# Mutating a minibinder against thioredoxin domain-containing protein 17

The target is thioredoxin domain-containing protein 17: MAGRIPQLQVENCAELFEKIEEQKGKRIFVMFIGAIDETGDSWCPDCVRAEPNVEKAVENFQGDKNAAVFILAIVGDRPTWKDPNNEFRVHEKLRLKSIPTLMEWNTTKEPLGDEQCQKAELVESFFE

The starting binder is: NKAVEKLLEALEKHEKMTVTRAMMIANLLVKLVKGLSKSDAEKVFDRLEKIPNKVKKDKDYYNVFAEALSDIKEIISQ

Computed backbone of the complex, before any changes:
């Protein structure tokens, strides 16, 4: 059944891997982005530009929406992200270099990096 | 709380806001509510609950707000 796939938010690696295990057997898409501030604004302009592309792809998922999940992983505010010891940077299963990063868990598919996530056609294709 | 007020104002406008952005704002609001008095948390709950009916017609937005309301209610009851 096509339509918007379910969406979750996590704020640390422990939460991310807990949700991944709970969603085992589904296609799992994860987008890593910066936090918003107390006014609701993002410090990450690349993340802001990528957001509508991902929204459209998640909304219009052509596979079975009940067999997929989208996880929004918040890596922190700007100082937290820029810290080389940020857990998303150092975690052996992640090793993130940039945000936004879009990946499909448990696949050999190359993640989309910050510039690629801002290209609507690449994001649309990623969810195919 | 100025942050709480600004986040509520953002959710009340909701126009042109993605579900992703609404979820991020709602989750941050819930975190900030944990630092409020029970009385102030109740005011946040009441305001969030009154967000317009057109948001309720969009299932995905409705779920974001329903989860936030549930979380705040749990905080109030502790």
């Amino acid at each position: 059944m096509a339509g918007r796939i379910p969406q979750l938010q996590v704020e640390n690696c422990a939460e991310l891997f807990e949700k991944i295990e709970e969603q085992k057997g589904k296609r799992i898409f994860v987008m890593f982005i910066g936090a918003i501030d107390e006014t609701g604004d993002s410090w990450c302009p690349d993340c802001v530009r990528a957001e509508p592309n991902v929204e459209k792809a998640v909304e219009n998922f052509q596979g079975d929406k009940n067999a997929a999940v989208f996880i929004l992983a918040i890596v922190g505010d700007r100082p937290t992200w820029k810290d080389p010891n940020n857990e998303f940077r150092v975690h052996e299963k992640l090793r993130l270099k940039s945000i936004p990063t879009l990946m499909e868990w448990n696949t050999t598919k190359e993640p989309l990096g910050d510039e690629q996530c801002q290209k609507a056609e690449l994001v649309e294709s990623f969810f195919e | 709380n100025k942050a709480v007020e600004k986040l509520l104002e953002a959710l009340e406008k909701h126009e042109k806001m993605t579900v992703t952005r609404a979820m991020m704002i709602a989750n941050l609001l819930v975190k900030l509510v944990k630092g409020l008095s029970k009385s102030d948390a109740e005011k946040v709950f009441d305001r969030l609950e009154k967000i317009p009916n057109k948001v309720k017609k969009d299932k995905d937005y409705y779920n974001v707000f329903a989860e936030a309301l549930s979380d705040i209610k749990e905080i109030i009851s502790q």

Every structure and outcome here is a computational prediction, untested by experiment.

## K6->G/L7->I/V19->L/M23->K

In the binder's first helix, K6 rests on target T39, and L7 on E38 and T39. In its second helix, V19 lies against target R4 and makes a backbone hydrogen bond to E55, while M23 covers target Q7 and Q9. Against the target, this variant is predicted to perform far worse than the parent sequence, here the starting binder.

I7 and L19 preserve the old contacts, but G6 leaves T39 and K23 only grazes the glutamines. Binder N27 also stops packing against target Q9. Looser packing and a helix-weakening glycine may both contribute.

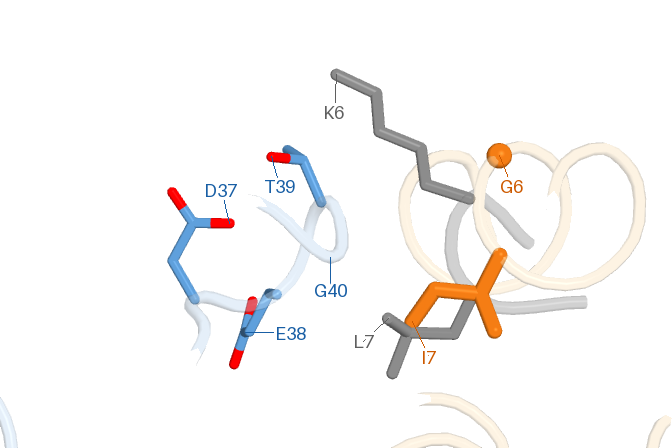
L7->I and K6->G near target E38 and T39, with old side chains gray, new ones orange and target residues blue. Each close-up shows one of several predicted models, with close polar atoms joined by dashes; the text goes by what most predictions agree on, which may be fewer bonds.

## R21->K/M24->N/I25->S

Binder R21 forms a salt bridge with target E51, and I25 touches target I36 and G40. Between them, M24 reaches into a hydrophobic patch of target I33, A35, I36, L72 and I74. According to the prediction, the variant binds far worse than the parent sequence.

K21 loses the salt bridge, N24 retains only I36, and S25 scarcely reaches it. Short polar side chains are probably poor cover for this greasy surface.

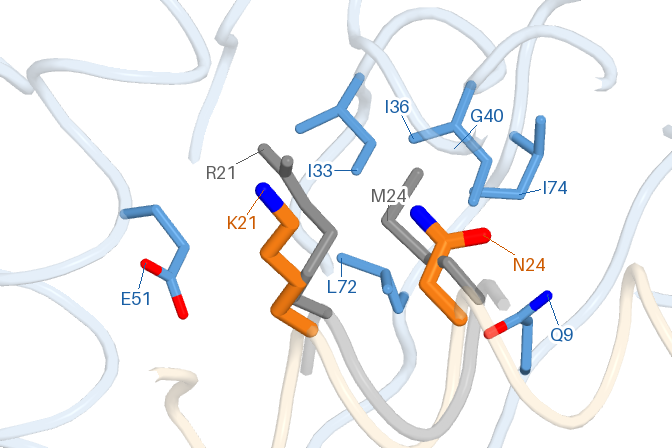
M24->N and R21->K with target I33, I36, E51, L72 and I74.

## T18->K/M24->A

Binder T18, in the loop before the second helix, hydrogen-bonds to target E51 and touches E55, while M24 occupies the hydrophobic patch. Compared with the parent sequence, the variant's predicted binding is judged far worse.

K18 touches E55 without forming a salt bridge, and A24 reaches only I36. New hydrogen bonds from binder T20 and R21 to the target glutamates apparently cannot make up for the uncovered patch.

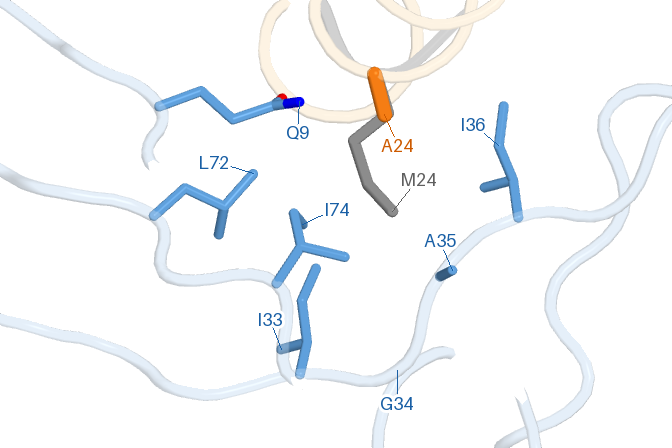
M24->A beside target I33, A35, I36, L72 and I74.

## T18->M/V19->R/R21->L/M24->L

Binder T18 and R21 both engage target E51, V19 adjoins target R4, and M24 spans the patch. These mutations likely make a far poorer binder than the parent sequence.

R19 gains salt bridges to target E55 and E59 but brings its positive charge close to R4. M18 and L21 give up the polar bonds to E51, and L24 misses A35 and L72. Those costs seem to outweigh the new charge pairs.

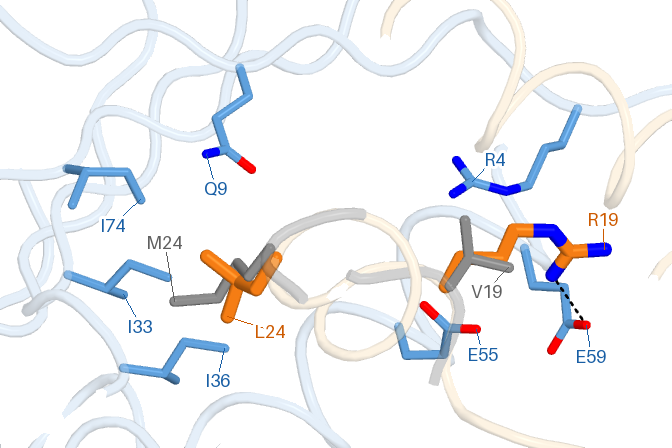
M24->L and V19->R with target R4, I33, I36, E55 and E59.

## M23->V/L28->H

Along the second helix, binder M23 lies across target Q7 and Q9, and L28 meets target I36. The variant is expected to perform far worse against the target than the parent sequence.

V23 hardly reaches the glutamines. H28 still meets I36, but binder M24 slips off target A35 and I74. Valine may be too short here, and its branching near the backbone suits helices poorly, though the more polar histidine could share the blame.

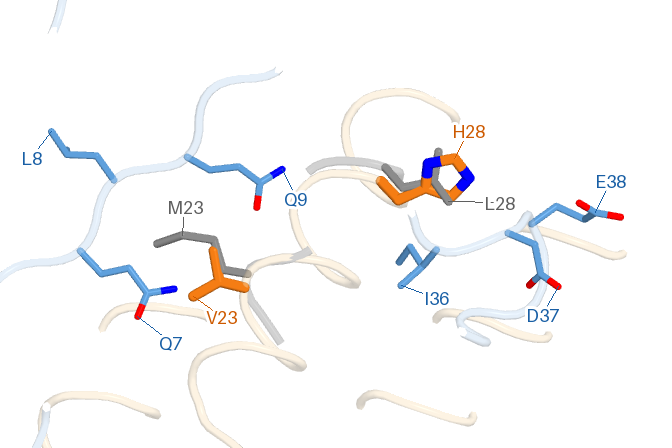
L28->H and M23->V near target Q7, Q9 and I36.

## K6->R/V19->A/M23->S/K31->R

Binder K6, V19 and M23 touch target T39, R4 and the Q7/Q9 pair respectively, and K31 forms a salt bridge with target E11. The prediction has this variant binding worse than the parent sequence.

R31 keeps the bridge, but R6 and S23 only brush their partners. A19 holds its backbone bond to target E55 while losing R4. Trimming positions 19 and 23 plausibly removes useful packing.

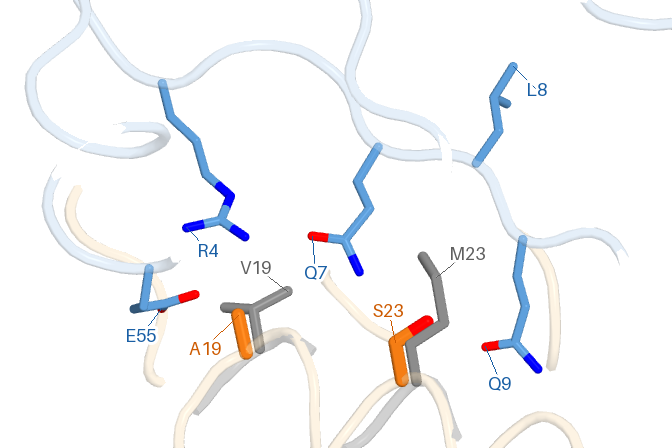
V19->A and M23->S with target R4, Q7, Q9 and E55.

## K6->A/L7->F/V19->A/D60->E

Binder K6 and L7 lean on the target loop around T39. V19 touches target R4, which also forms a salt bridge with D60 in the binder's fourth helix. Set against the parent sequence, the variant's computed binding is worse.

F7 spreads over target I36, E38 and G40, but A6 makes little contact, and neither A19 nor E60 holds R4. Glutamate keeps aspartate's charge, so the missing bridge suggests that geometry matters too.

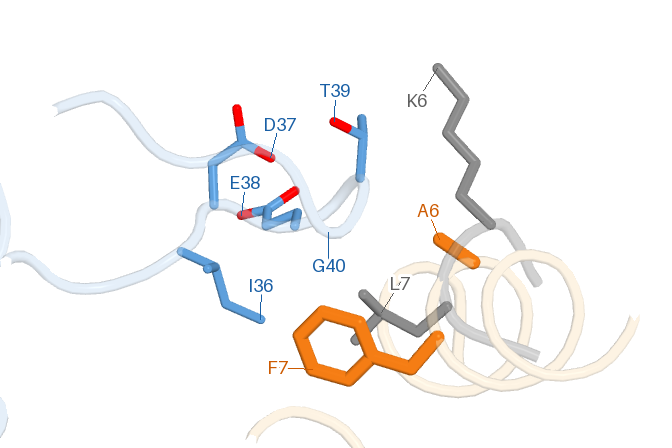
L7->F and K6->A beside the target loop from I36 to G40.

## T20->I/D58->N

Binder T20, early in the second helix, hydrogen-bonds to target Q7 and touches E51 and L72. D58, in a binder loop, has no lasting target contact. This pair likely gives a better binder, and the variant becomes the parent sequence.

I20 gives up the Q7 bond but extends its packing to target V54, E55 and F70, with a backbone hydrogen bond to E55. Isoleucine keeps threonine's branched shape while replacing the hydroxyl with a larger hydrocarbon group, which probably suits this largely nonpolar pocket. N58 stays out of contact, so I20 is the likelier cause, although it is not tested alone.

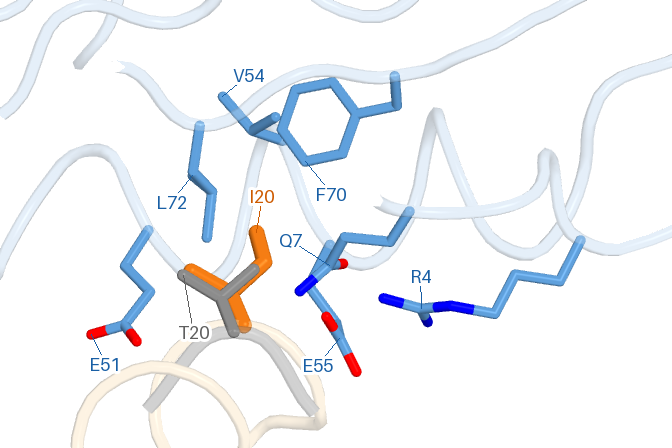
T20->I among target Q7, E51, V54, E55, F70 and L72.

## I20->V/K31->V

Binder I20 now fills that pocket, and K31 pairs with target E11. Against the target, the variant is predicted to perform worse than the parent sequence.

V20, one carbon smaller, loses V54, F70 and the packing against E55, while V31 cannot form a salt bridge. Either loss could explain the decline.

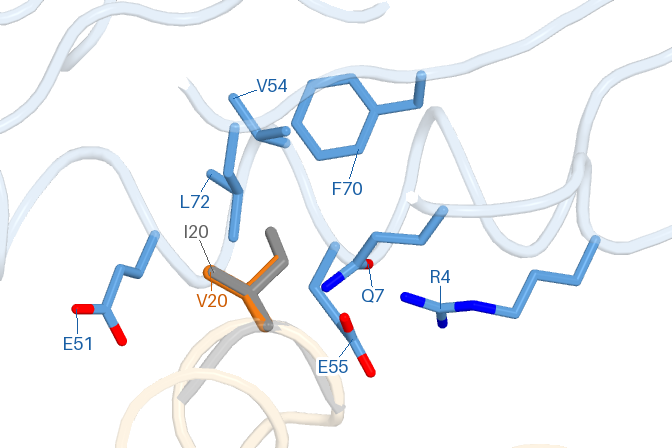
I20->V with target E51, V54, E55, F70 and L72.

## M24->F/L32->R/D60->Q

In the current parent sequence, binder M24 contacts target I33, I36 and I74, L32 skims target E38, and D60 rests against target R4. According to the prediction, the variant binds far worse.

Yet F24 touches more of the patch, R32 settles against E38, and Q60 keeps R4. Binder R21 does lose a contact with target I36, but the contacts do not explain so large a drop. A rigid ring may fit less comfortably than flexible methionine.

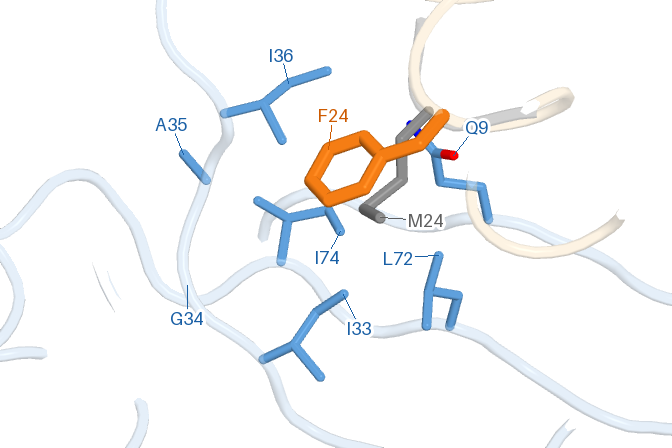
M24->F beside target I33, A35, I36, L72 and I74.

## A3->Y/T18->Y/I20->L/M24->N

Binder A3 touches target E38, T18 bonds to target E51, and I20 and M24 occupy the pocket and patch. Weighed against the parent sequence, the variant's modelled binding is far worse.

Y3 stays on E38, but Y18 loses the E51 bond, L20 misses target V54, and N24 again keeps only target I36. Thinner hydrophobic packing at both sites is a likely contributor.

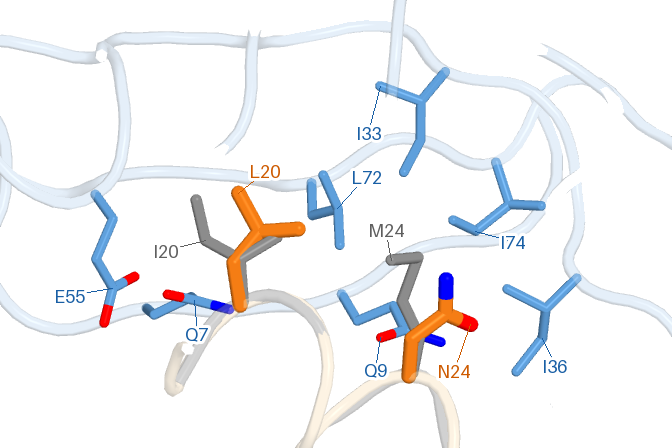
I20->L and M24->N with target I33, I36, E55, L72 and I74.

## T18->V/V19->A/M24->A

Binder T18 hydrogen-bonds to target E51, V19 contacts target R4, and M24 covers the patch's isoleucines. The result is likely a far poorer binder than the parent sequence.

V18 preserves the packing but has no hydroxyl for the bond. A19 loses R4, and A24 loses target I33 and I74. Each mutation removes an interaction, so the damage may be cumulative.

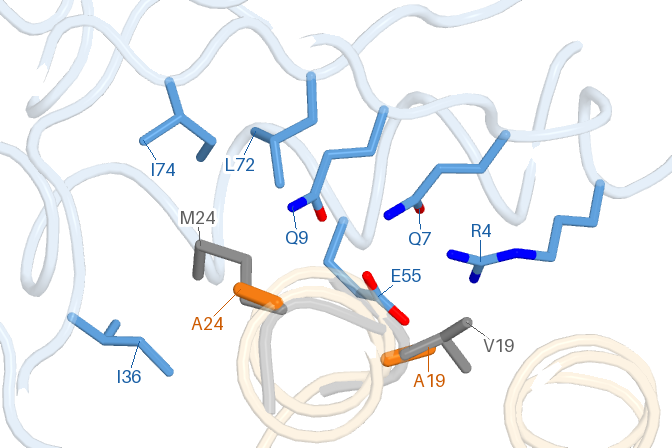
M24->A and V19->A near target R4, I36, E55 and I74.

## T18->N/V19->Y/M24->H

The same binder positions change again, starting from their contacts with target E51, R4 and the patch. This variant is expected to perform worse against the target than the parent sequence.

N18 keeps the E51 hydrogen bond, Y19 extends to target Q7 and V58, and H24 touches target A35, I36 and I74 but not I33. Binder I20 loses its backbone bond to target E55. Retaining bulk and a partner for E51 may explain why the decline is milder than the previous one.

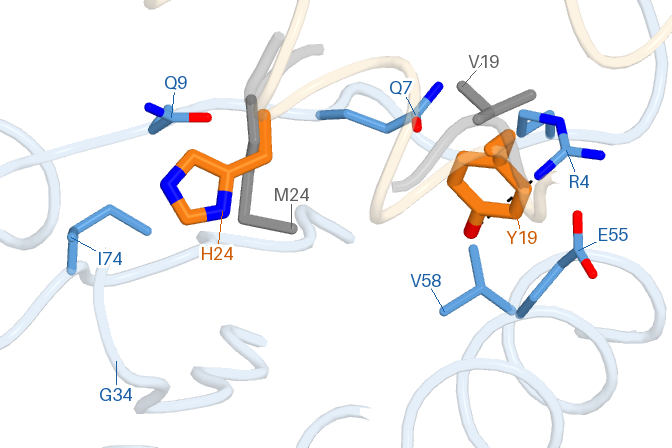
M24->H and V19->Y with target R4, Q7, E55, V58 and I74.

## K6->R/A41->Q/D60->G

Binder K6 touches target T39 and D60 touches target R4, while A41, in the third helix, has no stable target contact. The prediction has this variant binding better, and it becomes the parent sequence.

R6 stays on T39, Q41 remains clear of the target, and G60 only grazes R4. Binder V19 gains a backbone hydrogen bond to target Q7 and packing against E55, so a small shift in seating may be responsible. K6->R also appears in an earlier, poorer variant, and no single mutation can take the credit.

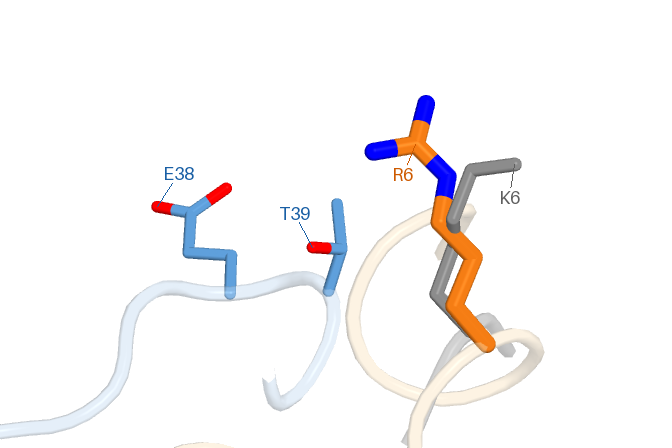
K6->R beside target E38 and T39.

## E5->D/N58->Q/N63->A/A66->L

Binder N58 lightly brushes target R4 and E59. E5 in the first helix, and N63 and A66 in the fourth, make no persistent target contact. Compared with the parent sequence, predicted binding is judged about equivalent, and the mutations are not kept.

None of the new side chains engages the target, which fits the idea that these peripheral positions tolerate change.

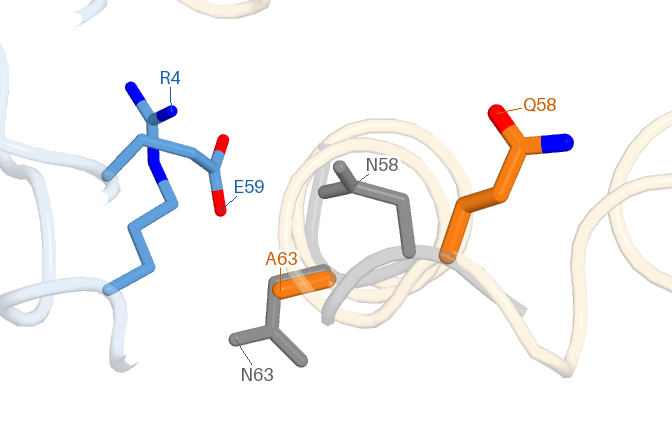
N58->Q and N63->A with target R4 and E59.

## A10->L/H14->F/A66->M/A68->G

Binder A10 lies in the first helix, H14 in the following loop, and A66 and A68 in the fourth helix, all without steady target contacts. The variant is likely a better binder than the parent sequence and replaces it.

L10 just reaches target T39 and G40, the others remain out of contact, and binder N58 gains a hydrogen bond to target E59. These small changes do not clearly explain the gain. Larger nonpolar side chains might help by steadying the binder's own fold.

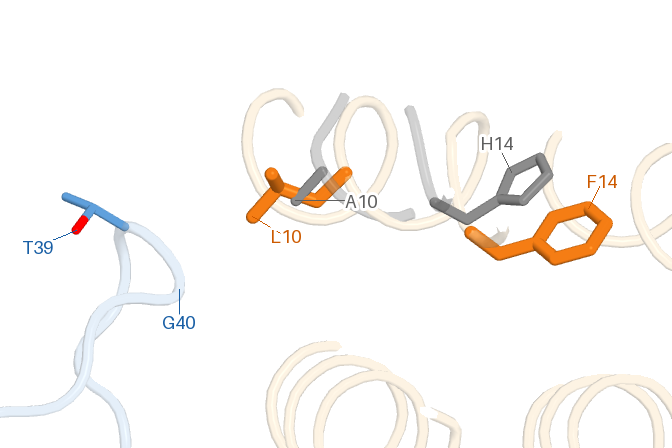
A10->L and H14->F with target T39 and G40.

## I20->F/M24->Q/I25->V

Binder I20 sits against target V54, F70 and L72, M24 covers the patch, and I25 touches target I36. Against the target, the variant is predicted to perform far worse than the parent sequence.

F20 reaches target Q7 and V58 but leaves E51, and binder R21 also stops packing against E51. Q24 loses target I33, while V25 keeps I36. The ring may displace its neighbors, and glutamine, though similar to methionine in length, puts a polar tip on a nonpolar surface.

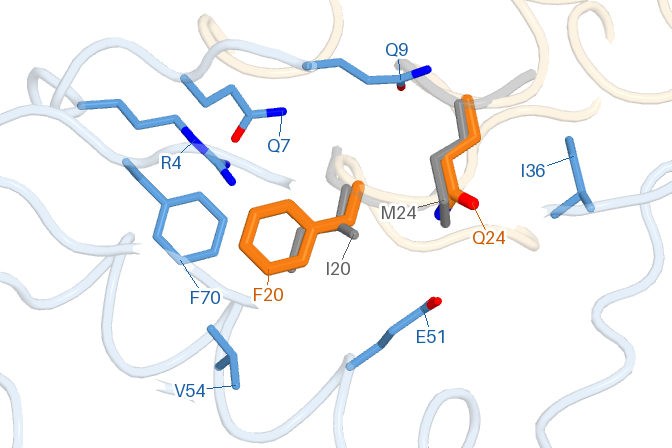
I20->F and M24->Q among target Q7, I36, E51, V54 and F70.

## The resulting design

The best design carries K6->R/A10->L/H14->F/T20->I/A41->Q/D58->N/D60->G/A66->M/A68->G. It is predicted to bind far better than the starting binder, with a confidently modelled interface.

Its sequence is: NKAVERLLELLEKFEKMTVIRAMMIANLLVKLVKGLSKSDQEKVFDRLEKIPNKVKKNKGYYNVFMEGLSDIKEIISQ

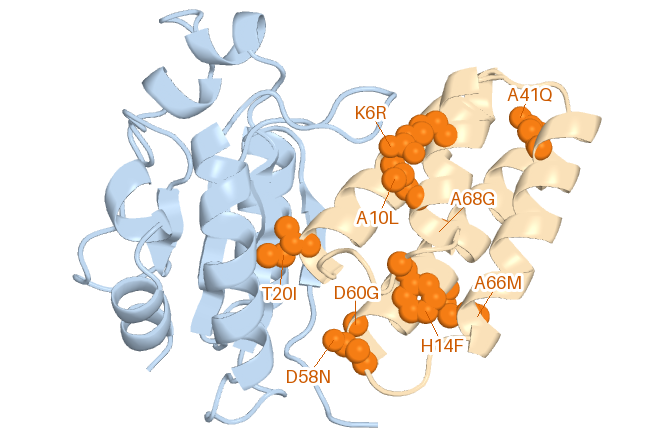
The final complex, with the target pale blue, the binder pale orange and side chains that differ from the start as orange spheres.

## What this target wants from a binder

The predictions favor an interface carried by the binder's second helix, with a hydrophobic center. Isoleucine at 20 fits against target V54, F70 and L72, and methionine at 24 covers target I33, I36 and I74. Binder I25 and L28 add packing on I36, V19 meets target R4, and the long M23 spans target Q7 to Q9.

Around that center, they favor matched polar partners: a hydrogen-bond donor at 18 and arginine at 21 for target E51, N27 for target Q9, and a positive charge at 31 for target E11. An acidic residue at binder position 60 appears dispensable.

They argue against shrinking positions 19 or 23, replacing I20 with a smaller or differently shaped side chain, and putting small, polar or aromatic residues at 24, where even leucine appears in a much poorer variant. Every variant that replaces M23 or M24 fares worse, although always alongside other mutations. Touching more of the target is not enough, and the shape of the hydrophobic center seems to matter as much as its size.